# Nanobody variants against bacterial thiamine-phosphate synthase

Target, bacterial thiamine-phosphate synthase: MTDLSLHLVTDHRVPFSRLRDIVDAAVGAGVTVVQLRDKLASGGELFARTLDLADVVAGRCTFVVDDRLDIVLAARDRGARVDGIHLGQSDLPVDAARALLGPDALVGWTANTPAHLAAAAAFPEGTVDYLGVGVIRATATKPDHPQPLGVDGFAELAASTALPCVAIGGIGVDDVAALRRAGAAGVAVVSAVCAADDPGAVVRELRAAAA

Starting nanobody (numbered sequentially, like the target): QVQLVESGGGLVQPGGSLRLSCAASGFSLSSEDVVFVGWFRQAPGQGLEAVAAITPDIGYIYYADSVKGRFTISRDNSKNTLYLQMNSLRAEDTAVYYCAALVNDYGAGPRTVAYWGQGTLVTVSS

Modelled complex:
């Protein structure tokens, strides 16, 4: 079973050399999933960064890529440890992604509304492994987000599905305990770690709050 | 109106060859909006299996392990047609083969849409 308890989602606004250092420190401090997310990078740049971060993570936790199934396929064929993909509502159909990646890959899907959760339930079992549910709070990292859910909105959506739900969007250390009580299988953070002077210390604090 | 139309299926003996065609209309297979284009198959009572795909942006060509070395995916841009050359066919290759394209659609907002053909049956039997 994949440990979904603490995701680091990368921030494209951080220079990649600094991001490598952040990811290394975060993984060493106990992040359980790293998601490479950069919707502005070219295909070639994202492919190179995917290979580089796979080496940085070095199998110490789960590593997934946002959006780009073609990059995941190419990286895995090169022997890189890319465990799966995370897809949004406007991205690739998740059933096509499952067919191309096979049964052993991790497939995450963004689902923020009751209609999205209903669609997730309609897929054959094993199509989607976890749902990203957000945004919890307004955040600069996804400025076109829907109306924030809050902890209570998250709890309502998480209660309506058997799939593990990972809370995302505007999450800080102070939110973690409430989200876990609300039924979160995990939390995903971006700027709380990516903008921190000491990413490892923030990750350890997030882990302690989840305990 | 986007369409994918498969042809070229049929009955073939083990060790034989077939070439499947997928004629695309309503979009160009070489468009930068194509995330990938490829072939899937489904045997009776089995789940959907990806066979081969071309991913135009990064130039990667995917093949399932079960078909590597035997099948070749290609396209002819002048005919807007995708092909699957299937050599050294085996009984386990028996399936309905579907052409599929994943295409970015920027109409009301960015999203990816899957288009599927109707399928063409390939039977490998003595």

All structures and binding effects described here were computed, not measured.

## I58V

The first candidate, I58V in the binder's CDR2, was a poorer predicted binder than the starting design. I58 had rested against the target's G43, D70 and I71. Valine keeps the branched shape but is a carbon shorter and may have fallen short of that surface, although no reliable bound structure emerged to confirm this.

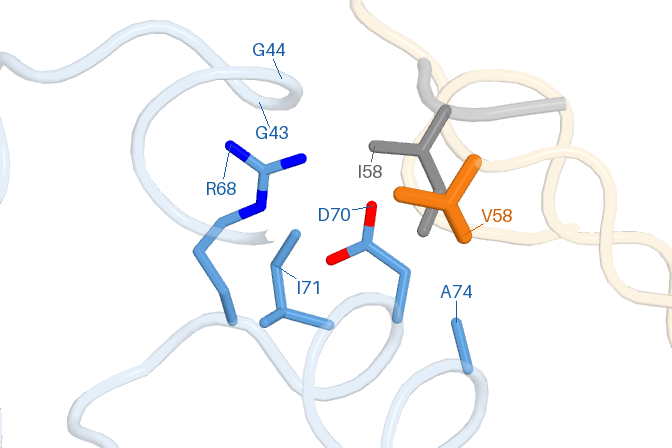
I58V beside target residues G43, G44, R68, D70, I71 and A74, with the old side chain gray, the new one orange and the target's residues blue. Only one of the repeated predictions is pictured each time, with dashes for its possible hydrogen bonds; the discussion ignores those that don't recur across predictions.

## D57G

Predicted affinity fell with D57G, also in CDR2. D57 had formed a salt bridge with the target's R68 while lying near the like-charged target residue D70. The candidate could not be placed with confidence. Glycine removes the charge and loosens the backbone, which probably cost more than any relief from repulsion gave back.

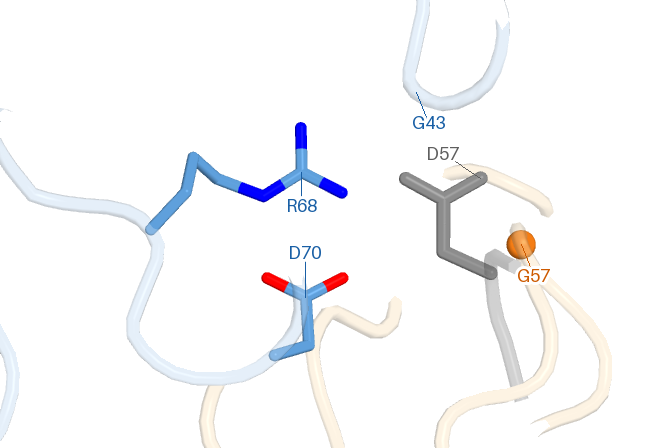
D57G with target residues G43, R68 and D70.

## I58L and P110A

Pairing I58L in CDR2 with P110A in CDR3 was predicted to be harmful. I58 had touched the target's G43, D70 and I71, and the backbone of P110 had hydrogen-bonded to the target's S90. Leucine branches differently from isoleucine, and alanine lacks proline's rigidity. Either could have mattered, and the candidate's binding mode was too uncertain to say more.

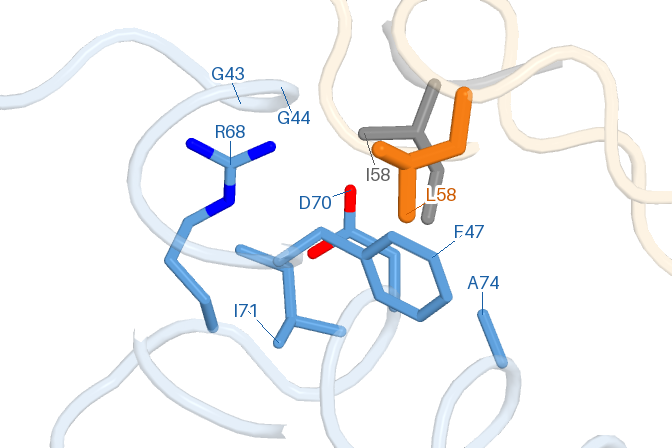
I58L among target residues G43, G44, F47, R68, D70, I71 and A74.

## F36Y

The CDR1 mutation F36Y gave a poorer predicted binder. F36 had lain against the target's L100, so tyrosine may have pushed a hydroxyl into nonpolar surroundings, though there was no dependable complex to inspect. The starting design remained the running best.

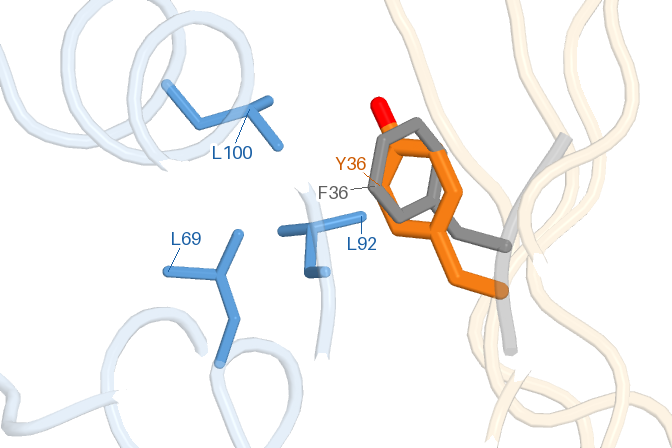
F36Y near target residues L69, L92 and L100.

## R111T

R111T, in CDR3, was predicted to be harmless, leaving the candidate about level with the running best. R111 had leaned on the target's S90. With the binder in a shifted position, T111 instead met the target's K39 and hydrogen-bonded to its D67.

Framework residues F40 and L48 gained contact with the target's A96, and A50 with its A99. Meanwhile, the binder's T112 lost its backbone hydrogen bond to S90 and its contact with the target's L92. Gains and losses apparently cancelled, and the mutation was not kept.

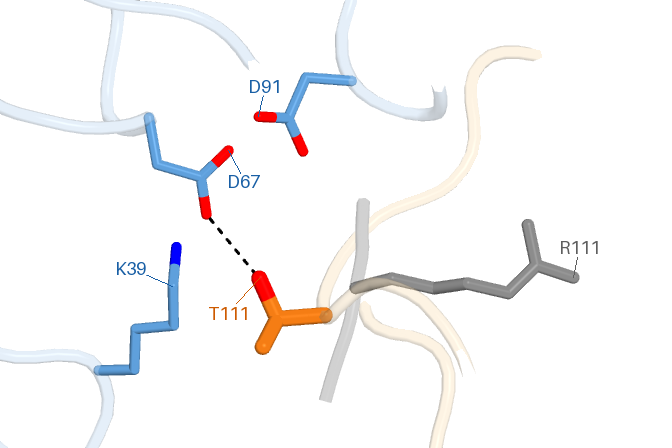
R111T with target residues K39, D67 and D91, the old binder overlaid on the new pose.

## I58P

Predicted affinity fell with I58P in CDR2. No credible complex replaced the one in which I58 met the target's G43, D70 and I71, and proline may have distorted the loop. Together with the valine and leucine candidates, this suggested a preference for isoleucine's particular shape, although leucine had not been tested alone.

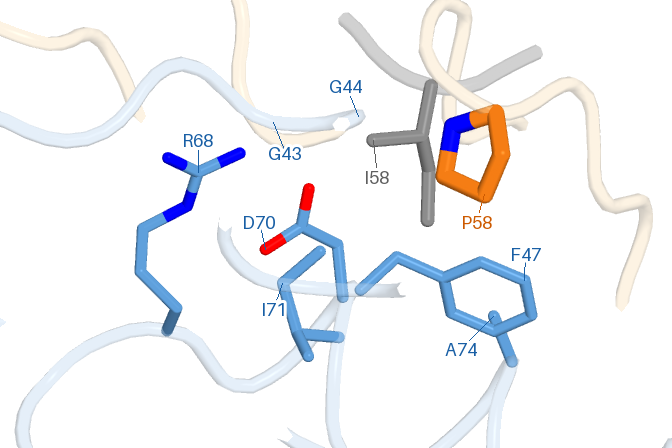
I58P among target residues G43, G44, F47, R68, D70, I71 and A74.

## L102F and R111S

The CDR3 mutations L102F and R111S together made a better predicted binder, which became the running best. L102 had reached only the target's L92, whereas F102 covered L92, P93 and A96. S111 just grazed the target's S90, where arginine had made fuller contact. The binder's F36 also picked up the target's L69 and L92.

Broader nonpolar coverage by the ring was a plausible explanation, but neither mutation was tested alone, so the credit belonged to the pair.

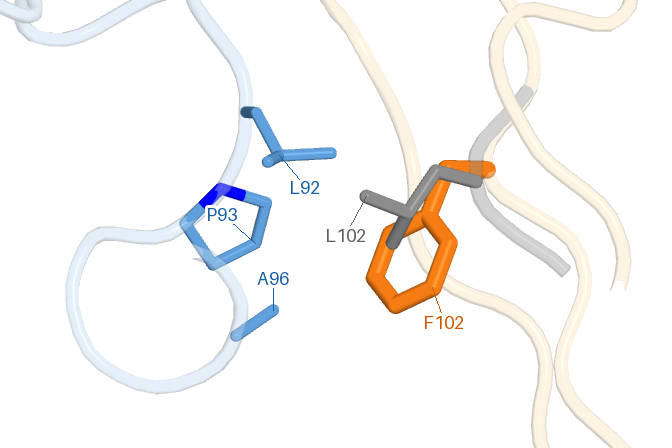
L102F with target residues L92, P93 and A96.

## Y60F

Y60F in CDR2 was predicted to be helpful and was carried forward. Both rings sat against the target's helical residues L73, A74 and D77, so the contacts did not explain the gain. Y60 had hydrogen-bonded to D77 in the starting design but no longer did in the running best, and shedding an unpaired hydroxyl may have made the ring easier to bury.

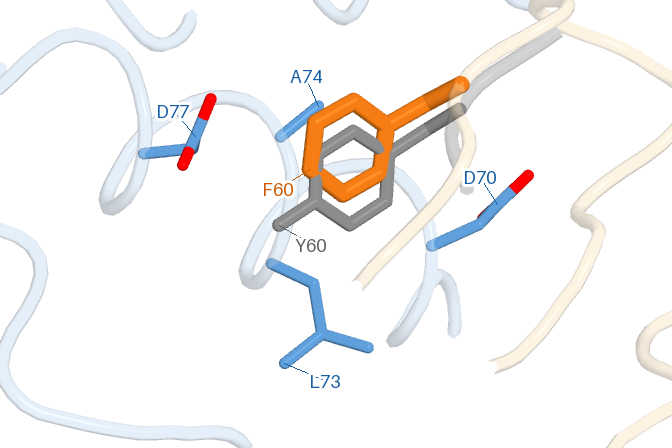
Y60F beside target residues D70, L73, A74 and D77.

## V35T

With V35T in CDR1, predicted affinity fell sharply, and valine was retained. V35 had only brushed the target's L92, and T35 made similarly faint contact with its D70. The neighbouring binder residue F36, however, lost contact with the target's L69, D70 and L73. Threonine is close to valine in size but polar, so valine's role may have been to hold F36 in position.

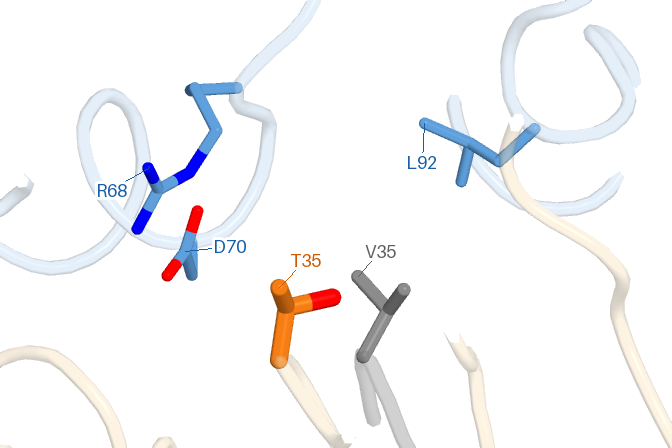
V35T near target residues R68, D70 and L92.

## T112V

Predicted affinity rose with T112V in CDR3, and the mutation joined the running best. Both residues made a backbone-to-backbone hydrogen bond with the target's S90 and touched its L92; valine also contacted the target's D91. Exchanging a hydroxyl for a methyl left the main-chain bond intact and probably suited the nonpolar L92 better.

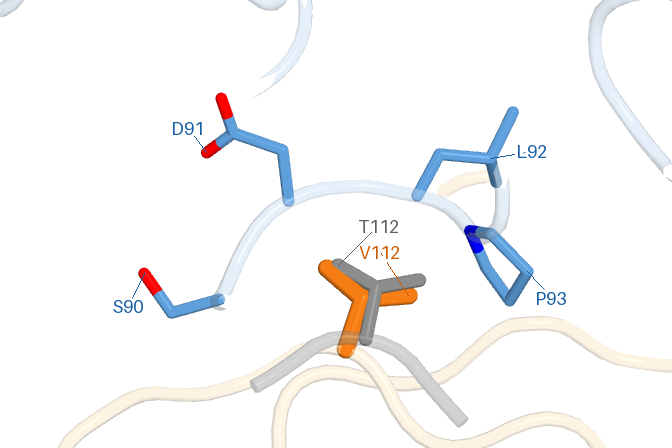
T112V with target residues S90, D91, L92 and P93.

## T55I and S111R

Combining T55I in CDR2 with S111R in CDR3 produced a far poorer predicted binder, and neither was kept. T55 had contacted the target's D70, and S111 had skimmed its S90. The candidate had no trustworthy placement. Arginine at 111 had been compatible with a bound structure in the starting design, which cast suspicion on isoleucine, but this candidate could not separate the two.

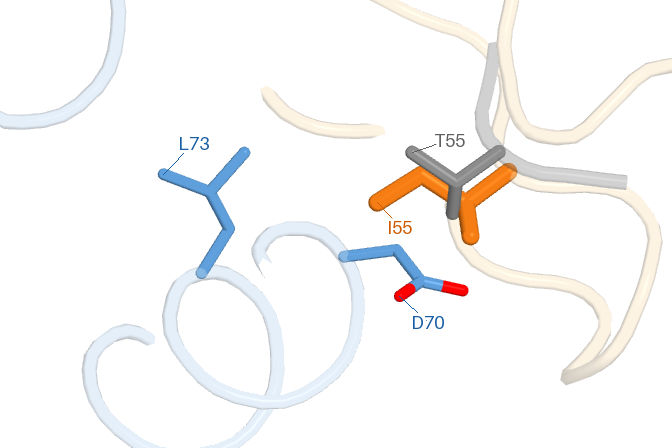
T55I beside target residues D70 and L73.

## V112W

V112W in CDR3 was predicted to be very harmful. Tryptophan still touched the target's L92 but gave up valine's contact with D91 and the backbone hydrogen bond to S90. The binder's F36 also came away from the target's L92 and L100. The indole was probably too bulky to let CDR3 lie close to this target loop, and valine stayed.

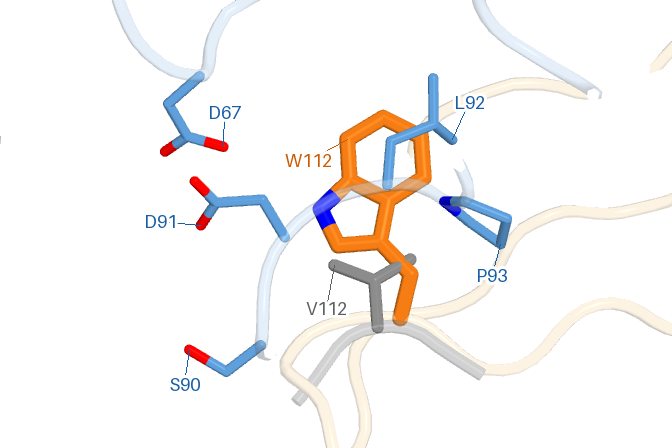
V112W among target residues D67, S90, D91, L92 and P93.

## D57Q

The CDR2 candidate D57Q was a much poorer predicted binder than the running best. Neutral glutamine could not reproduce aspartate's salt bridge to the target's R68, and no convincing complex was obtained. Since glycine had also been unfavorable, the likeliest common cause was loss of the negative charge, despite the target's nearby D70.

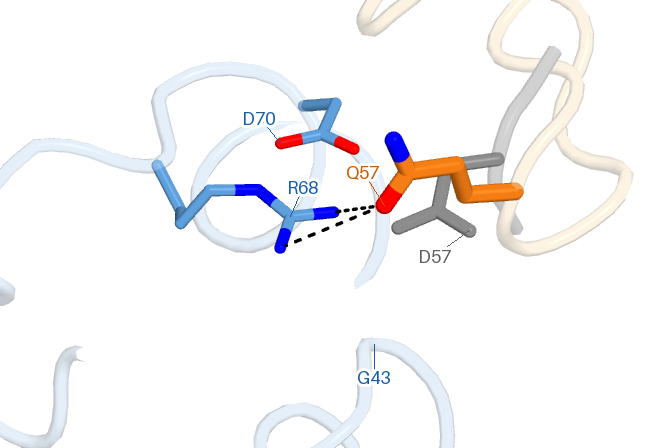
D57Q with target residues G43, R68 and D70.

## T55F

Predicted affinity rose sharply with T55F in CDR2, making this candidate the running best. Threonine had touched only the target's D70, while phenylalanine kept that contact and reached its L69, L73 and L100.

Elsewhere, the binder's F36 lost the target's L100, F40 lost its A99, and framework K68 lost a salt bridge to its D77. Burying an aromatic ring among the leucines appeared to outweigh these losses comfortably.

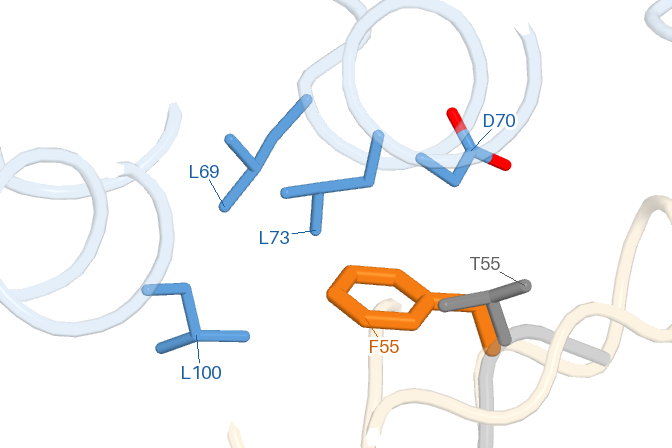
T55F among target residues L69, D70, L73 and L100.

## F55I

F55I, at the same CDR2 position, was predicted to be strongly harmful and was not kept. F55 had spanned the target's L69, D70, L73 and L100, whereas the isoleucine candidate could not be positioned reliably, this time without S111R. Hydrophobicity alone thus seemed insufficient. Isoleucine may have lacked the ring's reach while fitting less easily beside D70 than the small, polar threonine.

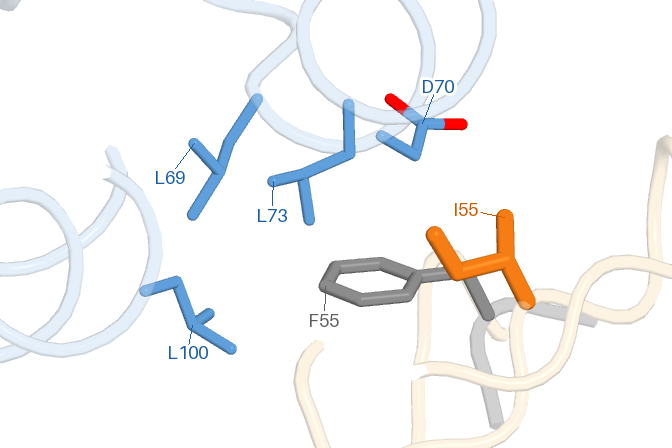
F55I with target residues L69, D70, L73 and L100.

## T55F, Y60F, L102F, R111S and T112V combined

The overall best carried these five mutations and was a far better predicted binder than the starting design, with a confidently modelled interface.

Final sequence: QVQLVESGGGLVQPGGSLRLSCAASGFSLSSEDVVFVGWFRQAPGQGLEAVAAIFPDIGFIYYADSVKGRFTISRDNSKNTLYLQMNSLRAEDTAVYYCAAFVNDYGAGPSVVAYWGQGTLVTVSS

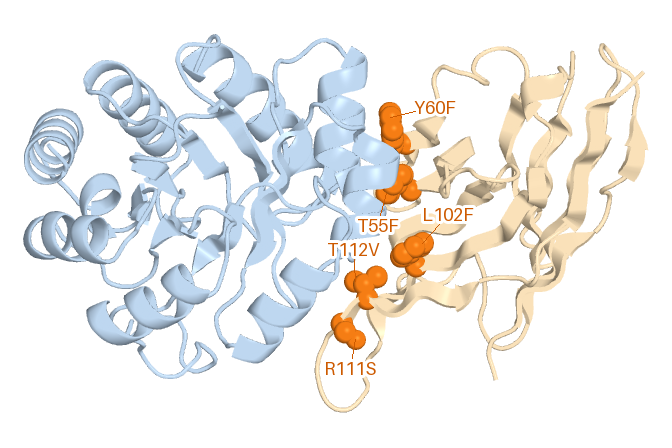
The whole final complex, with the target pale blue, the binder pale orange and the side chains that differ from the start as orange spheres.

## What the predictions favored

The predictions favored nonpolar rings against the target's leucine-rich surface. In the binder, F55 gave the largest gain, reaching the target's L69, L73 and L100. F60 lay along the target's L73, A74 and D77, and F36 met its L92. F102, introduced together with S111, covered the target's L92, P93 and A96. The binder's F40, A50 and Y62 also contacted L100 but were never varied.

Around these rings, the preferred binder had aspartate at 57 to pair with the target's R68, isoleucine at 58 against its G43, D70 and I71, and a compact valine at 112 beside its D91 and L92. Valine was also preferred at 35 despite little direct contact, while position 111 appeared more tolerant.

The changes to avoid, by these predictions, were hydroxyls at binder positions 35, 36, 60 and 112, loss of charge at 57, reshaping of 58, isoleucine at 55 and a side chain as large as tryptophan at 112.